The surface this antibody covers is almost entirely helical, with charged side chains set among tyrosines, histidines and smaller residues. It belongs to a WXG100 family type VII secretion target from Gammaproteobacteria.

Target sequence: MKYGTVMAKKNLYSEEIVIAKKQLNQLSTLKDKVSLLTRQWEGDIGKNLPGYTELYAHVERIERQIHEQIGSWKKSPTM

Starting antibody Fv: VH: QVQLVQSGAEVKKPGASVKVSCKAFGYTFIYFDIHWVRQAPGQGLEWVGWIYPNDGDTNYAQKFQGRVTMTRDTSISTAYMELSRLRSDDTAVYYCARFISLGGDGGIWGQGTMVTVSS VL: DIQMTQSPSSVSASVGDRVTIACRASESIDNKLNWYQQRPGKAPQLLIYAASKLASGVPSRFSGSGSGTDFTLTINSLQPEDFATYYCQQSFYTTTTFGGGTKLEIK

Backbone model:
Amino acid sequence: MKYGTVMAKKNLYSEEIVIAKKQLNQLSTLKDKVSLLTRQWEGDIGKNLPGYTELYAHVERIERQIHEQIGSWKKSPTM
Amino acid sequence: QVQLVQSGAEVKKPGASVKVSCKAFGYTFIYFDIHWVRQAPGQGLEWVGWIYPNDGDTNYAQKFQGRVTMTRDTSISTAYMELSRLRSDDTAVYYCARFISLGGDGGIWGQGTMVTVSS
Amino acid sequence: DIQMTQSPSSVSASVGDRVTIACRASESIDNKLNWYQQRPGKAPQLLIYAASKLASGVPSRFSGSGSGTDFTLTINSLQPEDFATYYCQQSFYTTTTFGGGTKLEIK
């Protein structure tokens, strides 16, 4: 990709933003796993396990916190 | 079963305040945001804000900043929304909701509370 | 705040028709877009989450597509119970927002 020259202007928190976005991808994968486990429990066993719903909710809350942090960093001056 | 049950209809005059309650059943109340959404007659859905019952943290839509206060009582699994300095255009059905925390779950909405503001 | 724009605001259709409803976000929200159905006098009910995934118990004649800023709800072979109002909602931020709604009326 020929975008190396554009990278000369970086946000003060550009490295933190990259790390945070990677964590968002990993959390999305974790949510998919939790959803799968929940469906197997409901489908194969025929019972609801409320702990999986709570776990999923906590992961989503963390994702929103990371999105808000990224938004705050993007409003910071460039270096 | 998981449900949200709201307080009854209210009729208010302009300048008054209203406080709507939302009692949660069948799940661990403190772990999920409670959202408030209103709908004026013949109009669309308008988000008011949320409260996180675990710590009482809130976030309000900018339109309602300074007029809305959201609280909760964790001992009775109940969330509250108070709207002050009421105007006639605050007339709406007010819903509390627990939005989807797990894909495929249909979400949980209260039955709605009609608030009528008239002179 | 993210603005969610729905079109059309209303549509008339007959049983058996195919209907398409659009929703556009003012900035990218990835696939964090939900669709709700609301029948008169009732609270909204979830149809689609994550742009394209059917909520539990929703008939397969409903489908969703799109990502980023442009999203579509499609109803194939319209049934009498489908005449309702439809809303999109972004769930990308905690400050969630709804589209203006699309009323689906019987022709």

Every structure and outcome here comes from computation, and none from measurement. Residues are numbered sequentially along each chain. Each variant is built on and compared with the template, the best design so far, which is initially the starting antibody.

Problem 1. Heavy-chain Thr28 hydrogen-bonds to target Glu54, heavy-chain Trp50 grazes target Arg61, and light-chain Lys32 lies near target Lys31. What follows from leucine in place of Thr28, methionine in place of Trp50 and arginine in place of Lys32?

Solution. A large predicted loss follows. The variant has no reliable placement on the target, so its contacts are unknown. Leucine cannot supply threonine's hydrogen bond, and arginine keeps a positive charge beside target Lys31, so any repulsion there probably persists.

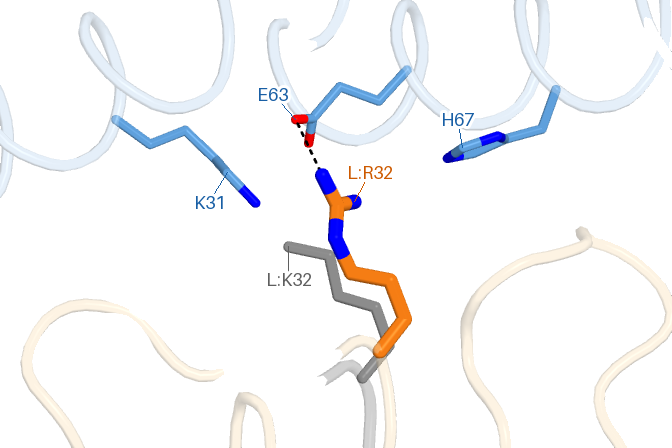
Arginine in place of light-chain Lys32 is shown with target Lys31, Glu63 and His67, the old side chain in gray, the new in orange and the target's residues in blue. In every panel, a dashed line is a polar contact in that particular model; the text counts only contacts that most of the models share.

Problem 2. Heavy-chain Thr28 bonds to target Glu54, heavy-chain Leu102 rests against target Ser35 and Tyr56, and light-chain framework Tyr49 hydrogen-bonds to target Arg39. How does a variant fare with isoleucine in place of Thr28 and phenylalanine in place of both Leu102 and Tyr49?

Solution. It shows a predicted loss, and its position is uncertain. Two hydrogen-bonding hydroxyls disappear, a plausible cost against charged partners, though no change is isolated.

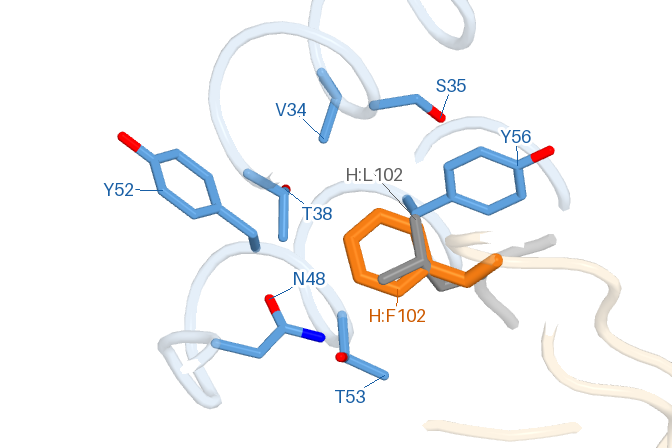
Phenylalanine in place of heavy-chain Leu102 appears with target Ser35, Thr38 and Tyr56.

Problem 3. In CDR-H2, heavy-chain Tyr52 lies against target Arg61, while heavy-chain Asn54 has no lasting contact. What comes of asparagine in place of Tyr52 and glutamate in place of Asn54?

Solution. The predicted loss is large. Without a dependable model of the complex, contacts cannot show whether one change or the pairing is responsible.

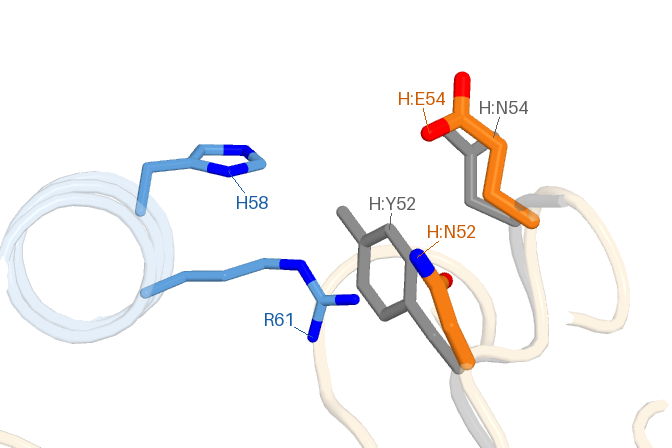
Asparagine in place of heavy-chain Tyr52 and glutamate in place of heavy-chain Asn54 are overlaid on the template's pose, with target His58 and Arg61.

Problem 4. Heavy-chain Tyr31 covers target Glu54 and His58, heavy-chain Ser101 brushes target Tyr56 and Glu60, and light-chain Tyr49 bonds to target Arg39. What happens with leucine in place of Tyr31, asparagine in place of Ser101 and histidine in place of Tyr49?

Solution. These bring a large predicted loss and no clear binding mode. The shorter replacements may fail to reach the tyrosines' polar partners.

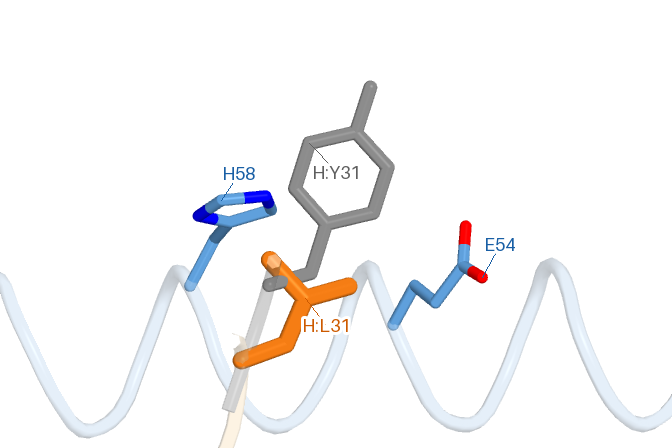
Leucine in place of heavy-chain Tyr31 is drawn with target Glu54 and His58.

Problem 5. Heavy-chain Tyr52 leans on target Arg61, and light-chain Thr96 has no regular partner. What is the effect of aspartate in place of Tyr52 and serine in place of Thr96?

Solution. The effect is a large predicted loss, with the contacts unresolved. An acid near arginine suggests a salt bridge, but that requires a geometry this loop may not offer.

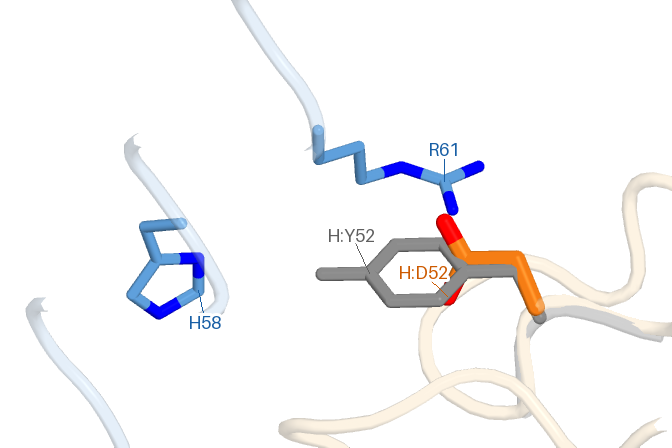
Aspartate in place of heavy-chain Tyr52 is overlaid on the template's pose, with target His58 and Arg61.

Problem 6. Heavy-chain Ser101 skims target Tyr56 and Glu60, and light-chain Phe92 sits against target His67. How do aspartate in place of Ser101 and tyrosine in place of Phe92 perform?

Solution. They give a large predicted loss and an unsettled complex. Repulsion between the aspartate and target Glu60 is one possible cause.

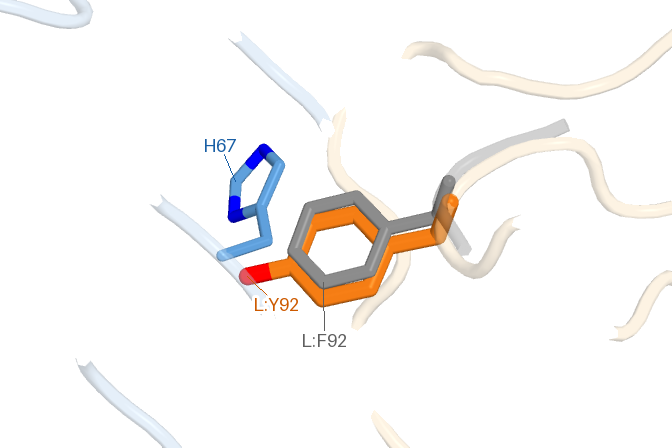
Tyrosine in place of light-chain Phe92 is overlaid on the template's pose, with target His67.

Problem 7. Heavy-chain Tyr52 meets target Arg61, light-chain Tyr93 meets target His67, and light-chain Thr94 touches target Arg64 while hydrogen-bonding to Glu68. What results from glutamate in place of both Tyr52 and Tyr93, plus glutamine in place of Thr94?

Solution. A large predicted loss results, without trustworthy contacts. Losing two rings probably costs packing, and the light-chain glutamate may be repelled by target Glu63 or Glu68.

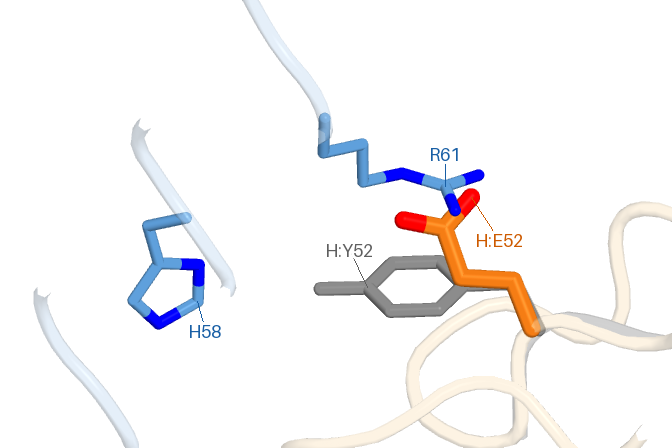
Glutamate in place of heavy-chain Tyr52 is overlaid on the template's pose, with target His58 and Arg61.

Problem 8. In CDR-H3, heavy-chain Leu102 contacts target Ser35 and Tyr56, and heavy-chain Gly103 just reaches target Arg39. What about phenylalanine in place of Leu102 and aspartate in place of Gly103?

Solution. The prediction is essentially unchanged, so the template stays. The phenylalanine spreads over target Val34, Thr38, Tyr52, Thr53 and Tyr56, while the aspartate forms a salt bridge with target Arg39 and touches Lys47. These contacts do not explain the lack of a gain; the cost of stripping water from the charges may offset them.

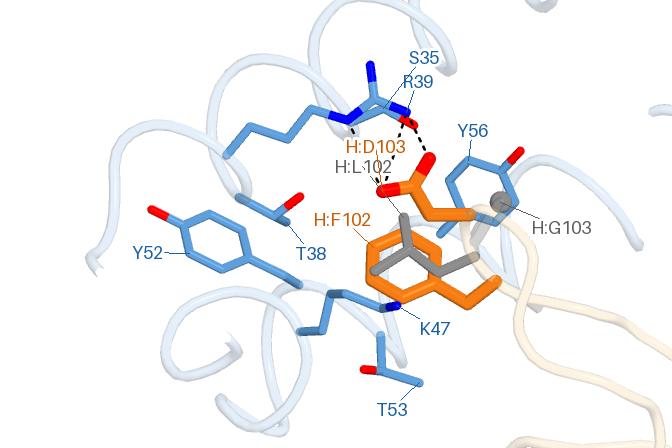
Phenylalanine in place of heavy-chain Leu102 and aspartate in place of heavy-chain Gly103 appear with target Thr38, Arg39, Lys47 and Tyr56.

Problem 9. Heavy-chain Tyr31 lies over target Glu54 and His58, and heavy-chain Leu102 over target Ser35 and Tyr56. Where do aspartate in place of Tyr31 and alanine in place of Leu102 lead?

Solution. They lead to a large predicted loss, with no firm placement. The aspartate probably repels target Glu54, and alanine may be too small to pack against target Tyr56.

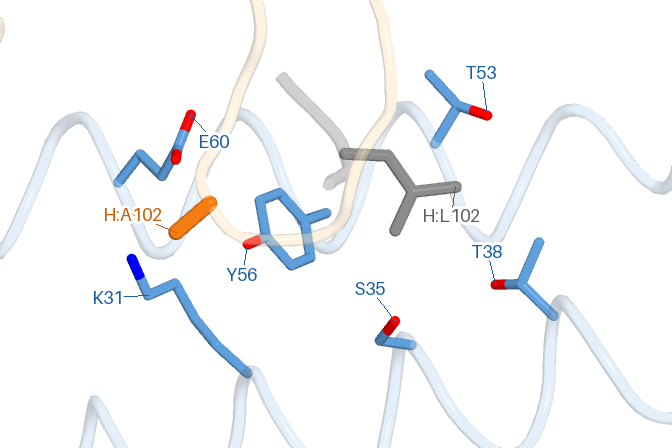
Alanine in place of heavy-chain Leu102 is overlaid on the template's pose, with target Ser35, Thr38 and Tyr56.

Problem 10. Heavy-chain Tyr31 and Leu102 have those same partners, and heavy-chain Ile100 lightly contacts target Glu60. What do arginine in place of Tyr31, proline in place of Ile100 and valine in place of Leu102 produce?

Solution. They produce a predicted loss and an ill-defined interface. Proline may distort CDR-H3, and arginine may pack less well than the flat ring, but the effects cannot be separated.

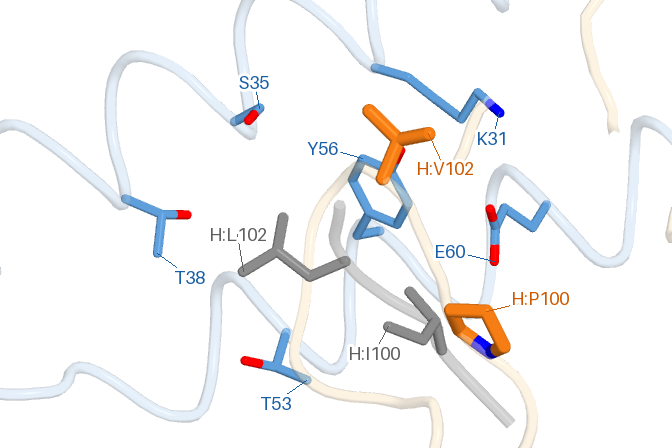
Valine in place of heavy-chain Leu102 and proline in place of heavy-chain Ile100 are overlaid on the template's pose, with target Ser35, Tyr56 and Glu60.

Problem 11. Heavy-chain Tyr52 contacts target Arg61, light-chain Ser91 grazes target Arg64, and light-chain Thr94 engages target Arg64 and Glu68. How does a variant do with aspartate in place of both Tyr52 and Ser91, and serine in place of Thr94?

Solution. It registers a predicted loss, and its contacts remain uncertain. The acid at heavy-chain position 52 is again a suspect. Serine keeps threonine's hydroxyl but lacks a methyl group that may help packing.

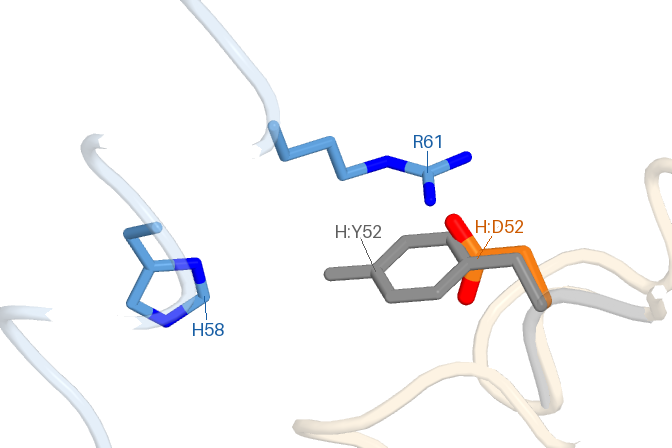
Aspartate in place of heavy-chain Tyr52 is superimposed on the template's pose, with target His58 and Arg61.

Problem 12. Heavy-chain Ile100 and Ser101 both brush target Glu60, the serine also reaching target Tyr56, and light-chain Tyr93 rests on target His67. What follows from asparagine in place of Ile100, arginine in place of Ser101 and aspartate in place of Tyr93?

Solution. The outcome is a predicted loss, with no convincing complex. Arginine could pair with target Glu60, but any benefit is perhaps outweighed by losing nonpolar surface at the other positions.

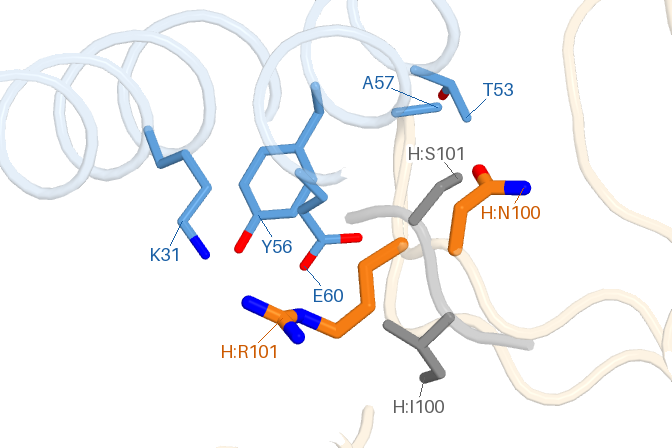
Arginine in place of heavy-chain Ser101 and asparagine in place of heavy-chain Ile100 are overlaid on the template's pose, with target Tyr56, Ala57 and Glu60.

Problem 13. In CDR-L3, light-chain Phe92 and Tyr93 share target His67, and light-chain Thr94 meets target Arg64 and Glu68. What happens with glutamine in place of Phe92, threonine in place of Tyr93 and histidine in place of Thr94?

Solution. This variant takes a large predicted loss and cannot be placed reliably. Removing both rings may leave target His67 uncovered, and histidine may fit poorly in threonine's space.

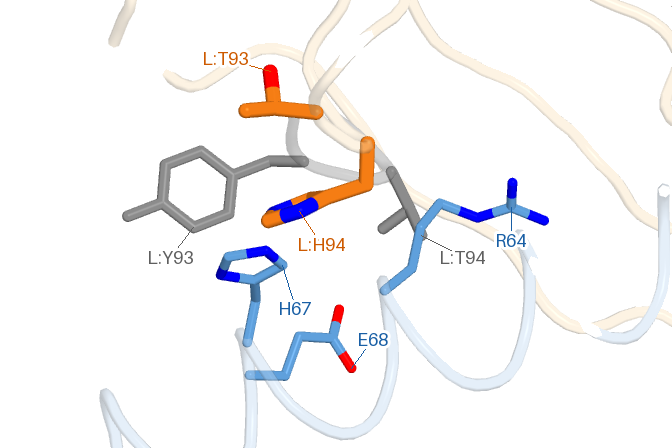
Histidine in place of light-chain Thr94 and threonine in place of light-chain Tyr93 appear with target Arg64, His67 and Glu68.

Problem 14. Heavy-chain Tyr52 lies against target Arg61, heavy-chain Leu102 against target Ser35 and Tyr56, and light-chain Phe92 against target His67. What comes of asparagine in place of Tyr52, valine in place of Leu102 and leucine in place of Phe92?

Solution. A predicted gain makes this variant, with all three changes, the template. The asparagine hydrogen-bonds to target Arg61, the valine nestles against target Thr38, Thr53 and Tyr56, and the leucine has no lasting contact.

Elsewhere, the backbone of heavy-chain Ile30 bonds to target Arg61, light-chain Lys53 forms a salt bridge with target Asp32, and light-chain Tyr93 reaches target Leu24. Heavy-chain Thr28 loses its bond to target Glu54. The smaller side chains may let the antibody settle differently. Since the same asparagine and valine each appear in an earlier loss, their value probably depends on the accompanying changes.

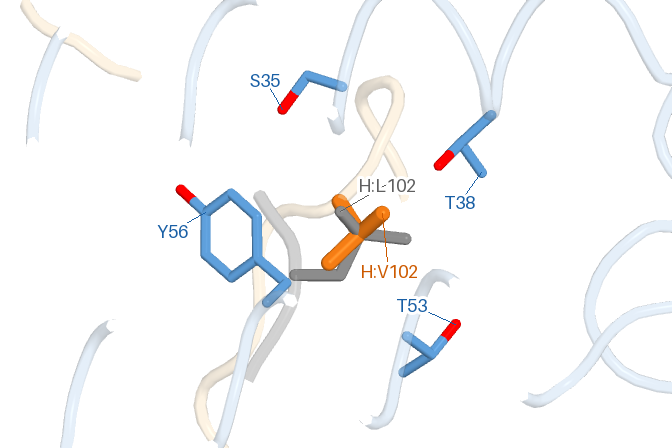
Valine in place of heavy-chain Leu102 is shown with target Ser35, Thr38, Thr53 and Tyr56.

Problem 15. In this template, neither heavy-chain Gly107 in CDR-H3 nor light-chain Ser91 in CDR-L3 consistently touches the target. What is the effect of asparagine in place of Gly107 and aspartate in place of Ser91?

Solution. The predicted gain is large, and both changes enter the template. Their own contacts do not explain it: the asparagine has no stable target partner, and the aspartate lies near the like charge of target Glu60.

CDR-H3, however, engages differently. Heavy-chain Ser101 presses against target Tyr56, the backbone of heavy-chain Gly104 hydrogen-bonds to target Glu42, and heavy-chain Asp105 bonds to target Asn48, while heavy-chain Val102 leaves target Thr53. Either change, or both, may act indirectly by reshaping this loop.

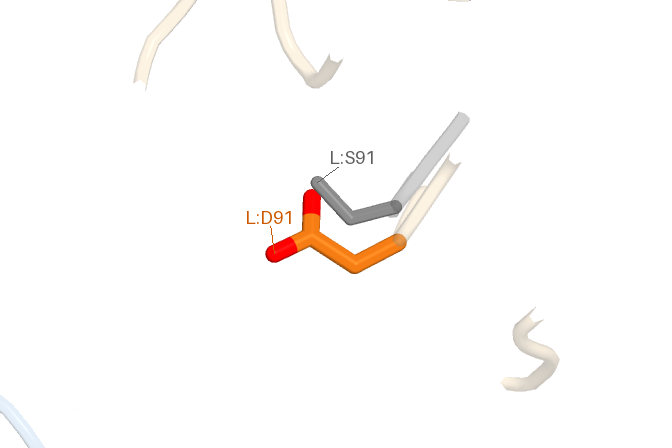
Aspartate in place of light-chain Ser91 is shown, with no target residue close enough to draw.

Problem 16. Heavy-chain Asn52 hydrogen-bonds to target Arg61, which heavy-chain Asn54 grazes, and light-chain Thr94 rests against target Arg64 and Glu68. What results from aspartate in place of Asn52, glutamate in place of Asn54 and serine in place of Thr94?

Solution. A large predicted loss leaves the template as it is. No dependable contacts emerge, but more acids near heavy-chain Asp33 and Asp57 may crowd negative charge and disturb the loops around target Arg61.

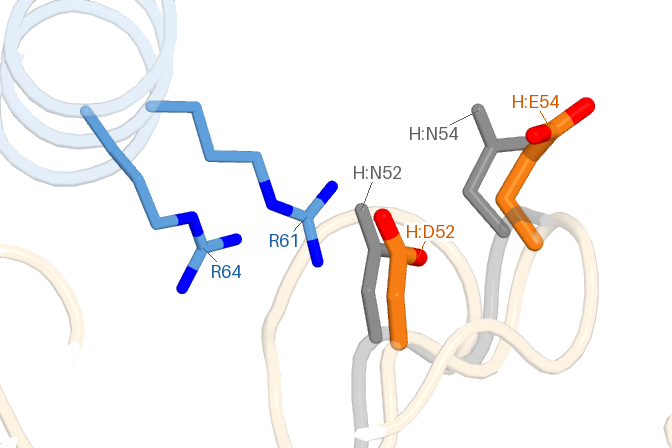
Aspartate in place of heavy-chain Asn52 and glutamate in place of heavy-chain Asn54 are overlaid on the template's pose, with target Arg61 and Arg64.

The best design overall is the variant from Problem 15, with a confidently modelled interface and a large predicted gain over the start. It carries heavy-chain Asn52, Val102 and Asn107, and light-chain Asp91 and Leu92.

Final sequence: VH: QVQLVQSGAEVKKPGASVKVSCKAFGYTFIYFDIHWVRQAPGQGLEWVGWINPNDGDTNYAQKFQGRVTMTRDTSISTAYMELSRLRSDDTAVYYCARFISVGGDGNIWGQGTMVTVSS VL: DIQMTQSPSSVSASVGDRVTIACRASESIDNKLNWYQQRPGKAPQLLIYAASKLASGVPSRFSGSGSGTDFTLTINSLQPEDFATYYCQQDLYTTTTFGGGTKLEIK

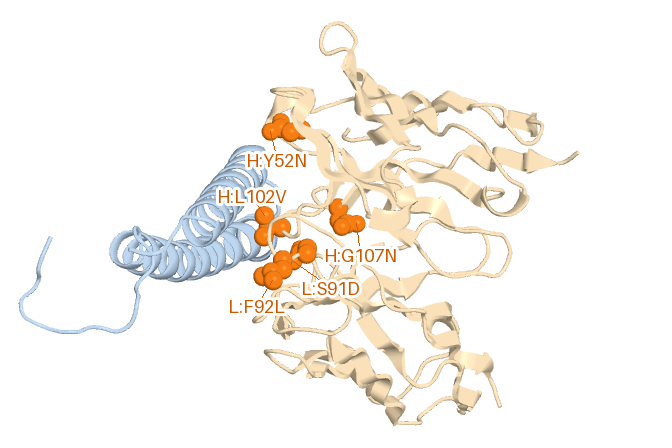
The whole final complex shows the target in pale blue and the antibody in pale orange, with side chains that differ from the start as orange spheres.

The predictions favor a binder that surrounds target Arg61 and Arg64. Heavy-chain Asp33 forms salt bridges with both, while the neutral amide of heavy-chain Asn52 and the CDR-H1 backbone hydrogen-bond to Arg61. Around target Tyr56, they favor nonpolar side chains at heavy-chain positions 100 and 102, with the following stretch of loop bonding to target Glu42 and Asn48.

They also favor keeping heavy-chain Tyr31 against target Glu54 and His58, the hydroxyl of light-chain Tyr49 by target Arg39, the ring of light-chain Tyr93 on target His67, and compact light-chain Thr94 against target Arg64 and Glu68. Replacing any of these, or putting an acid at heavy-chain position 52 or 54, accompanies a predicted loss every time and seems best avoided. Because no change is tested alone, these preferences are inferences from combinations.